# Antibody mutations against an HPt domain-containing protein

The target is an HPt domain-containing protein from Gammaproteobacteria bacterium RIFCSPLOWO2_02_FULL_56_15.

Target sequence: MSNSKIPVTIDIDLEDLIPGFLTNRGKDLGTLRNALECSDFPVMQSIGHSLKGVGGGYGFDRMSEIGAAIENAARIKNVEQLKELIENYSDYLTRVEVRFE

Starting heavy and light variable domains, each numbered sequentially: VH: QVQLKESGPGLVAPSQSLSITCTVSGFSLTIAAVHWVRQPPGKGLEWLGVISISGRTRYNSALMSRVSISKDNSKSQVFLKMKSLQTDDTAMYYCARQSPDEDDGLPGMAYWGQGTSVTVSS VL: QAVVTQESALTTSPGETVTLTCRSSTGAVTEFKRANWVQEKPDHLFTGLIGGASNRFPGVPARFSGSLIGDKAALTITGAQTEDEAIYFCALAINKDWVFGGGTKLTVL

Co-folded model of the target and the binder:
Amino acid sequence: MSNSKIPVTIDIDLEDLIPGFLTNRGKDLGTLRNALECSDFPVMQSIGHSLKGVGGGYGFDRMSEIGAAIENAARIKNVEQLKELIENYSDYLTRVEVRFE
Amino acid sequence: QVQLKESGPGLVAPSQSLSITCTVSGFSLTIAAVHWVRQPPGKGLEWLGVISISGRTRYNSALMSRVSISKDNSKSQVFLKMKSLQTDDTAMYYCARQSPDEDDGLPGMAYWGQGTSVTVSS
Amino acid sequence: QAVVTQESALTTSPGETVTLTCRSSTGAVTEFKRANWVQEKPDHLFTGLIGGASNRFPGVPARFSGSLIGDKAALTITGAQTEDEAIYFCALAINKDWVFGGGTKLTVL
């Protein structure tokens, strides 16, 4: 059972941006699932790269790590790893709980 | 048009407290965080702290025991208070607004006030 | 405490490309440090140029660009103008503090 929360502490100067940021990350999940179904590895690689960058910049460290892993798995076309990583990303988004400092 | 303007006491005696007001126009304090930054004469910039849209604050860890930031959204004012001033607190003091929301753009100190001079002298 | 280091001074000419750098004593400047670039012109006129290492603020001329190069943040002015003569500060978010570099004085001759 994976209903535990993943606390993420974010700089307070980003507070106004977080709702839109998380909405866009949900759109990215949808795009990743569609790209996986269509074997669109360049799209998955691009989104993985983007998640690494924006996740890191906002302070979502695990998101950045998942993004880097998706980028790498897409580069080598590892479909089974991509399936697992996209579900890890989905689970992460469901469980993340933002706190500000 | 976005504008910020600082207003302070000019001259303060050592060991006294400083109060500076940043009055903003062209935007609401409910949509953007405001930073405070100072520049001692002939030196670089030092970040003092930030107040978020919801009124949460964070301060430079080297100064946090002496600094407080608050705001009044209805008056479009942000307040800086510093206590226990010494001569090395002499500086230009600025407020700066975080950039507007862009899709996934990361914010920074985009719009700056003209600054107000504070001299700490006996 | 973290130290942010910039060139103290650089000289360029109108029409030339110049790159200013910003590095951190705590390691590579990654997107996590959210590099900012700010311009200071005479009479204490501060204008933000770049946030998040590469995002140009509204109204900033396109000749200004930000990037991460090696372990540093960089501000590049492509086709420098005489009005670009100014002091340029970078700032990095390190351990929940914003830390400014010492500033680079750019001279355009």

All the structures and effects we discuss come from a computational model and, however plausible, remain untested predictions.

## The heavy and light loops around the target's helices

Our first step pairs heavy T57F with light E31T. The threonine grazes target I12, and the glutamate rests against target G53 and G56. Predicted stability is essentially unchanged, so the starting design remains the baseline. Phenylalanine still only grazes I12, and the new threonine sits loosely over the glycines, so neither seems to add much.

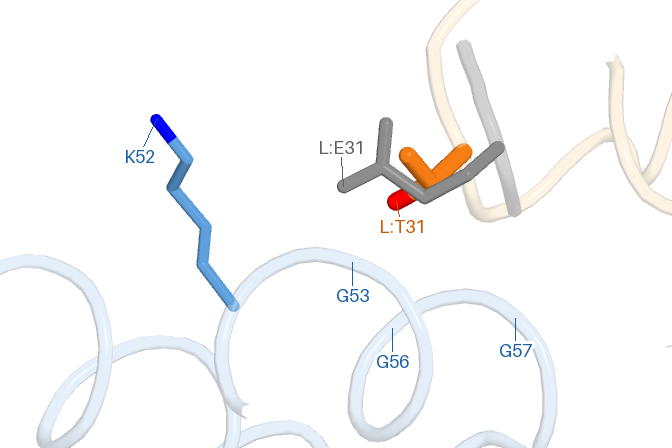
Light E31T beside target G53, G56 and G57, with the old side chain gray, the new one orange and target residues blue. Dashes in these pictures mark polar contacts in a single prediction; the text counts only contacts that most of the models share.

Next come heavy I31S and Q98N. The isoleucine brushes target D16, while the glutamine lies against target D13 and hydrogen-bonds to its backbone and to D16. The pair is predicted to stabilize the complex and becomes the baseline. Serine still brushes D16, asparagine keeps only the backbone bond, and light K96 switches its salt bridge from target E101 to D11. Smaller polar residues may suit this acidic stretch, though we cannot separate their effects.

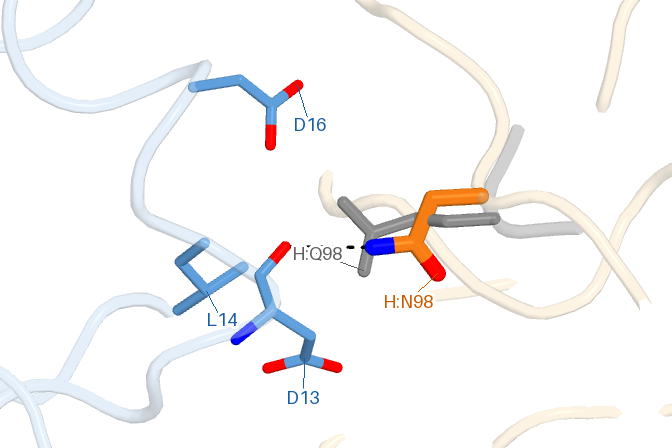
Heavy Q98N with target D13, L14 and D16.

## The heavy chain around target I12 to L17

Now take heavy V50I and R56F. Both original residues touch target I12, and the arginine also meets target F100 and forms a salt bridge with E15. We expect a far weaker binder and keep the baseline. The model finds no reliable placement for this variant. Losing the charge pair, or crowding I12, could be responsible.

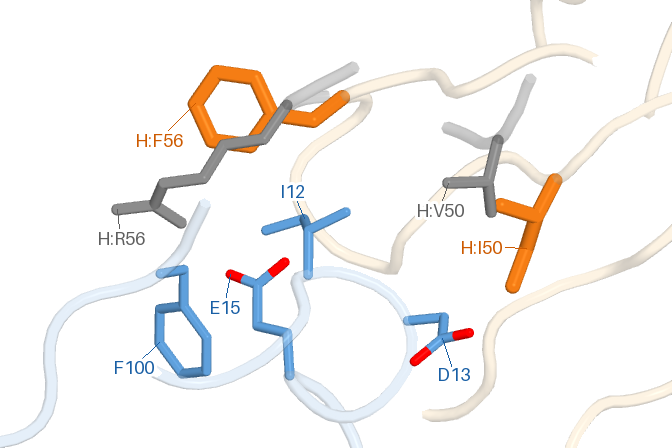
Heavy R56F and V50I with target I12, D13, E15 and F100.

This step combines heavy S52K, T57I and P107Y. The serine lies against target I12 and hydrogen-bonds to E15, the threonine skims I12, and the proline nestles against target L14 and L17. These mutations are predicted to destabilize the complex severely and are dropped. With no trustworthy structure, we can only suspect that lysine and tyrosine overfill spaces suited to small residues.

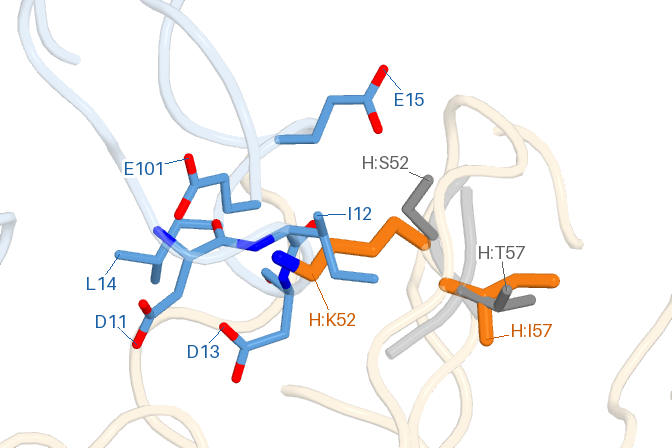
Heavy S52K and T57I, overlaid on the earlier pose, near target I12 and E15.

Consider heavy S31A and N98L with light R34H. The serine brushes target D16, and the asparagine bonds to the backbone of target D13. The arginine bridges to target D11 and D13 while touching L14 and G57. The combination is expected to hurt badly, and the baseline stands. The binding geometry becomes uncertain, plausibly because leucine cannot hydrogen-bond and the shorter, mostly neutral histidine cannot replace those salt bridges.

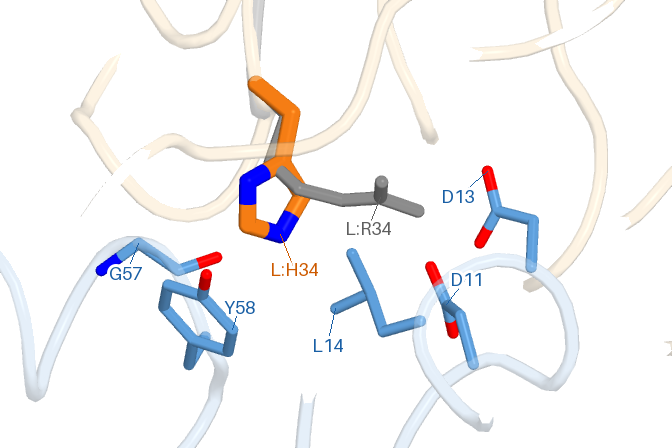
Light R34H, overlaid on the earlier pose, near target D11, D13, L14 and G57.

Heavy D101G removes a side chain that only just reaches target L17. The result is expected to be a stronger binder, and we adopt it. Glycine makes no lasting contact, but heavy N98 shifts its bond to target D16, and the heavy D103 backbone bonds to target N24. Extra loop flexibility, or less negative charge near an acidic surface, may explain the gain.

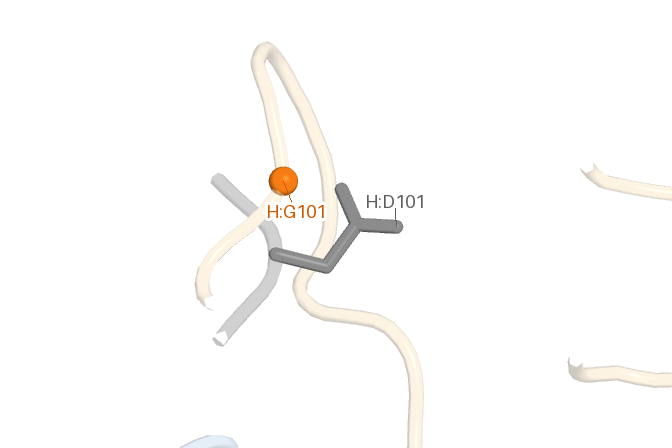
Heavy D101G, with no target residue close enough to be drawn.

Heavy S52R, on its own, replaces the serine that touches target I12 and bonds to E15. It is predicted to destabilize the complex sharply, so the serine stays. No convincing pose emerges. Arginine could in principle pair with E15, but as with lysine earlier, there is probably too little room.

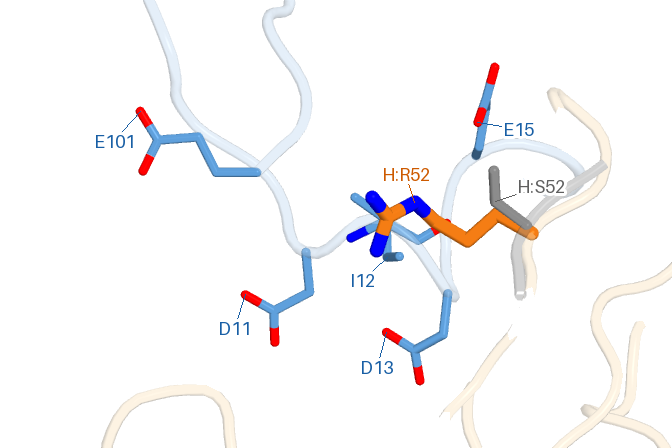
Heavy S52R, overlaid on the earlier pose, near target I12 and E15.

## The light chain at target G56 and D13

We turn to light E31V, F32A and F57V. The glutamate touches target G56, light F32 covers target G56, G59 and D61, and light F57 has no persistent contact. Together they are expected to help, giving us a new baseline. Light V31 now rests on target G57, the alanine skims G56, and light V57 stays clear. Compact nonpolar residues may fit better over glycines, which leave the backbone exposed, but the credit belongs to the group.

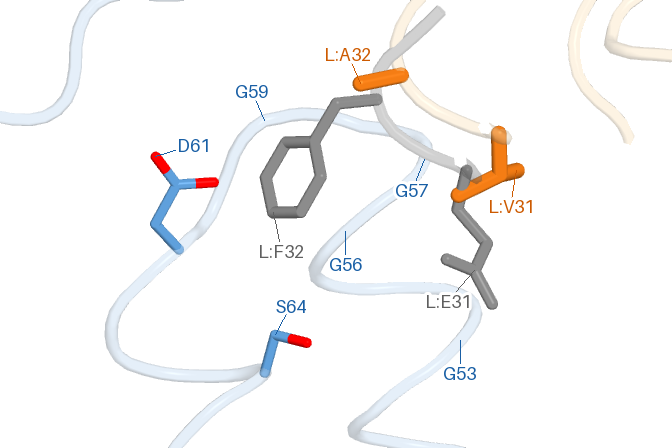
Light E31V and F32A with target G56, G57, G59 and D61.

Light W98L changes a tryptophan that lightly touches target D13. The model predicts a weaker binder, and we retain tryptophan. Leucine loses the contact. It also lacks the ring NH that bonds to D13 in the starting design, which may be why it serves less well.

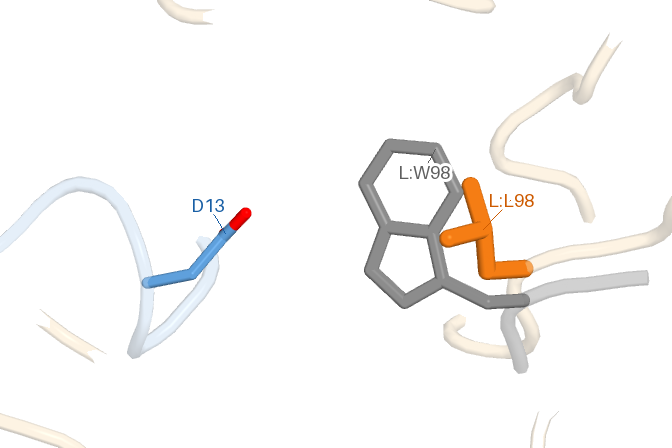
Light W98L beside target D13.

## The third heavy loop and its neighbors

Here we try heavy L106P and light A35P. The leucine contacts target L14, G57 and Y58, while the alanine has no regular partner on the target. The pair is expected neither to help nor to hurt, and is not kept. Heavy P106 holds G57 and Y58 but loses L14, and light P35 makes no steady contact. A new bond from the heavy G105 backbone to Y58 may offset the loss.

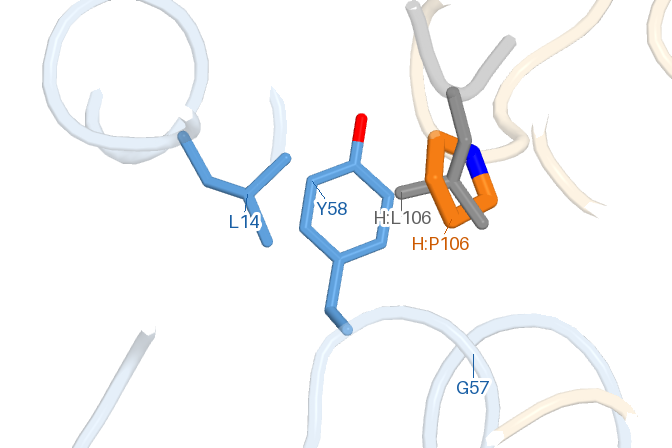
Heavy L106P with target L14, G57 and Y58.

Another step joins heavy G101S, at a glycine now grazing target L17, with heavy L106R, at that same leucine. A much weaker binder is predicted, so the baseline holds. Serine still grazes L17. Arginine leaves the leucine's patch to reach target D16, L17 and the D13 backbone, while heavy N98 loses its bonds to D13 and heavy D104 its bond to target N24. The new salt bridge with D16 apparently cannot pay for that disruption.

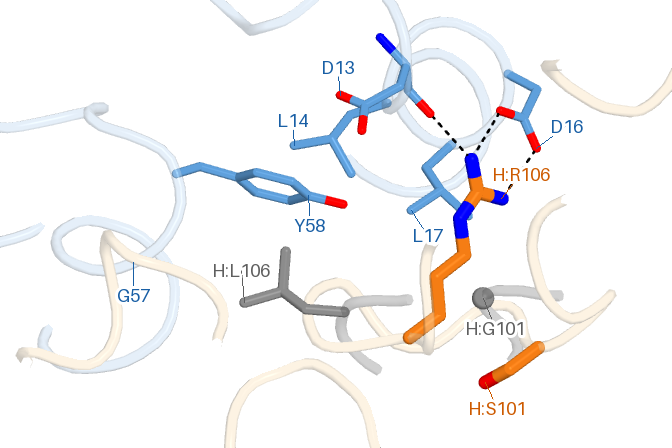
Heavy L106R and G101S with target D13, D16, L17 and Y58.

Now we combine heavy S31E, S54A and L106I. Heavy S31 brushes target D16, heavy S54 bonds to target E15, and the leucine sits on target L14, G57 and Y58. The set is predicted to stabilize the complex and is carried forward. The new residues only skim D16, E15 and L17, respectively, so their own contacts do not explain the gain. It may come from rearrangement nearby, where heavy V50 reaches target D13, heavy N98 returns to D16, and the heavy G105 backbone bonds to Y58.

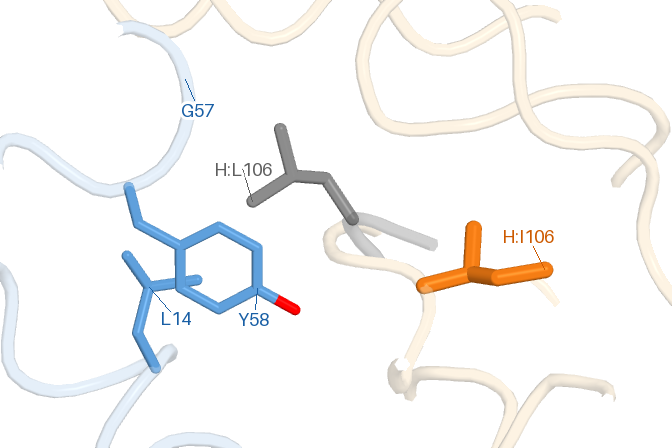
Heavy L106I near target L14, G57 and Y58.

Heavy D103R comes with light A32P. The aspartate's backbone bonds to target N24, and the alanine skims target G56 and G57. We expect these to hurt, and leave them behind. Arginine adds contacts with N24 and a salt bridge to target D28, but approaches the positive target R25. Proline makes no lasting contact, and light V31 lifts off the glycines. Either repulsion or a reshaped light loop could outweigh the gains.

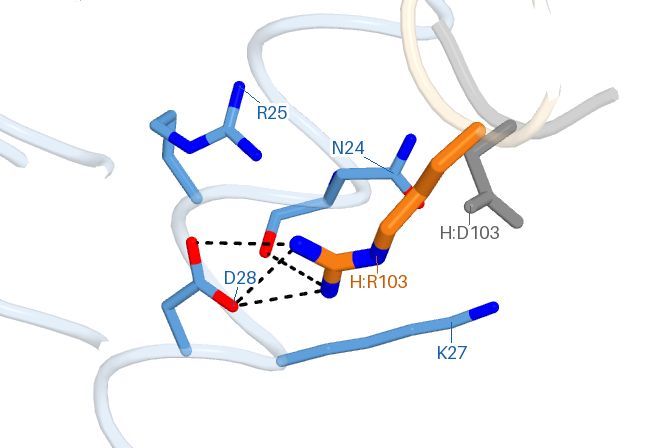
Heavy D103R with target N24, R25 and D28.

## Both chains around target D11 to D16

Next are light A32L and R34H. The alanine lies lightly on target G56 and G57, and the arginine bridges target D11 and D13, touches L14 and bonds to the G57 backbone. Strong destabilization is predicted, and the baseline is unchanged. Leucine finds no steady partner, histidine keeps only L14, and heavy H35 and V50 lose their hold on D13. The missing salt bridges are the likeliest cause.

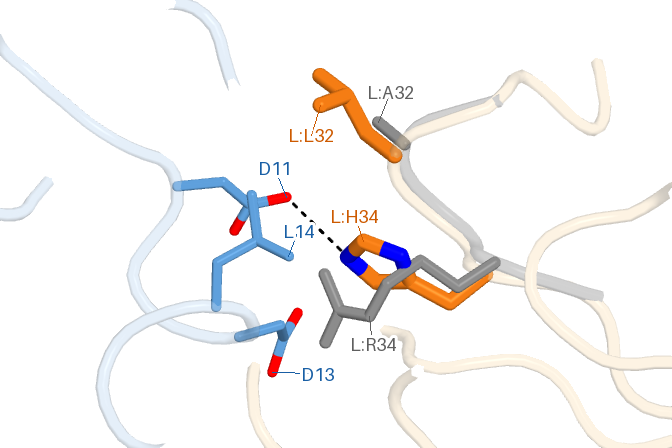
Light R34H and A32L near target D11, D13 and L14, with the old binder overlaid on the new pose.

Heavy A54S and N98D alter an alanine grazing target E15 and an asparagine bonded to target D16. This variant is expected to be a far weaker binder and is set aside. Serine restores the E15 bond, but aspartate loses D16 and only brushes target D13. Since earlier baselines carried that serine, suspicion falls on placing a negative charge beside two target aspartates.

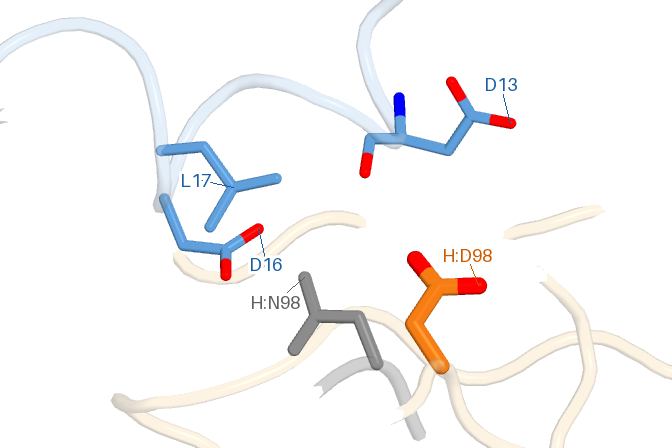
Heavy N98D with target D13, D16 and L17.

With heavy E31L and V50I, we replace a glutamate skimming target D16 and a valine against target I12 and D13. The complex is predicted to be less stable, so neither is kept. Both new residues retain those contacts, but heavy H35 loses D13 and light R34 no longer rests on target G57. The larger isoleucine may nudge the partners apart, though it is never tried alone.

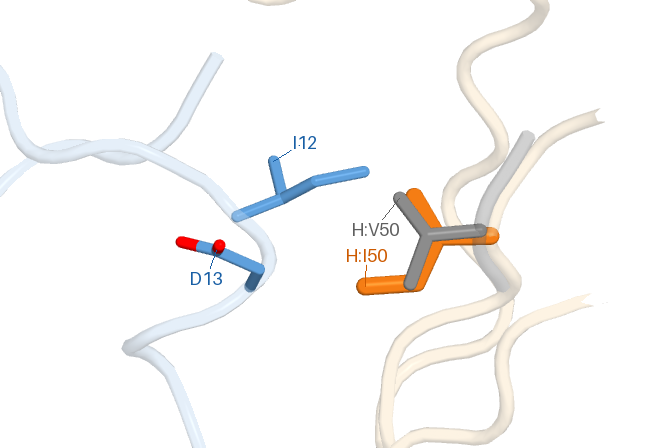
Heavy V50I with target I12 and D13.

## Charged side chains across the interface

Consider heavy R58N with light R34Y and K96H. Heavy R58 touches target I12 and bonds to the backbone of target E101. Light R34 bridges target D11 and D13, and light K96 also pairs with D11. We expect this to hurt greatly, and keep the baseline. The model cannot settle on a pose, probably because so much positive charge is withdrawn from an acidic surface.

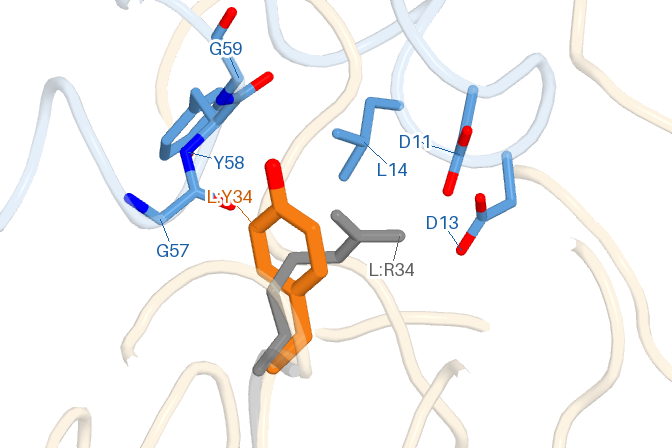
Light R34Y, overlaid on the earlier pose, near target D11, D13, L14 and G57.

Heavy R58N also comes paired with heavy D104M, removing the same arginine and an aspartate that bonds to target N24 and bridges to R25. The pair is predicted to destabilize the complex and is discarded. Asparagine keeps target I12 but loses the E101 bond, while methionine moves onto target F21, V54 and Y58. That hydrophobic contact seems insufficient to replace the polar ones.

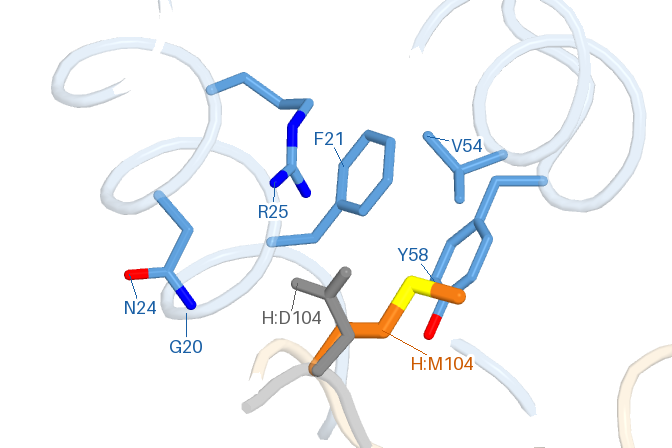
Heavy D104M with target F21, N24, R25, V54 and Y58.

## What the target wants

The best design is the baseline reached with heavy S31E, S54A and L106I, and it is expected to be a far stronger binder than the start. Overall, it carries heavy I31E, S54A, Q98N, D101G and L106I, with light E31V, F32A and F57V.

Its sequences: VH: QVQLKESGPGLVAPSQSLSITCTVSGFSLTEAAVHWVRQPPGKGLEWLGVISIAGRTRYNSALMSRVSISKDNSKSQVFLKMKSLQTDDTAMYYCARNSPGEDDGIPGMAYWGQGTSVTVSS VL: QAVVTQESALTTSPGETVTLTCRSSTGAVTVAKRANWVQEKPDHLFTGLIGGASNRVPGVPARFSGSLIGDKAALTITGAQTEDEAIYFCALAINKDWVFGGGTKLTVL

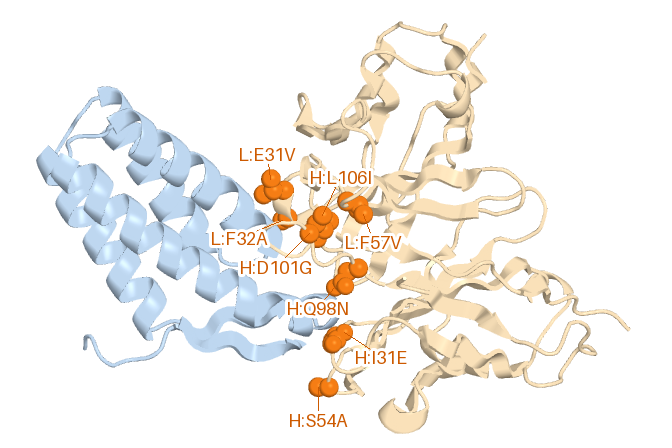
The whole final complex, with the target pale blue, the binder pale orange and side chains that differ from the start as orange spheres.

The predictions favor positive partners for the target's acids: light R34 for D11 and D13, light K96 for D11, and heavy R56 for E15. They favor neutral hydrogen-bond donors alongside, with heavy S52 at target E15, heavy N98 at target D16 and light W98 at target D13. Heavy R58 holds the target's E101 backbone, and heavy D104 supplies a negative partner for target R25.

For packing, they favor modest side chains: heavy V50 on target I12, heavy P107 on target L14 and L17, and light V31 and A32 over the target's glycines. Glycine is preferred to aspartate at heavy 101.

The predictions argue against long side chains at heavy 52 and against losing light W98. With less certainty, because these mutations come in groups, they also disfavor replacing light R34, an acid at heavy 98 and arginine at heavy 106. In these models, a new salt bridge offers little when it comes at the cost of the contacts around it.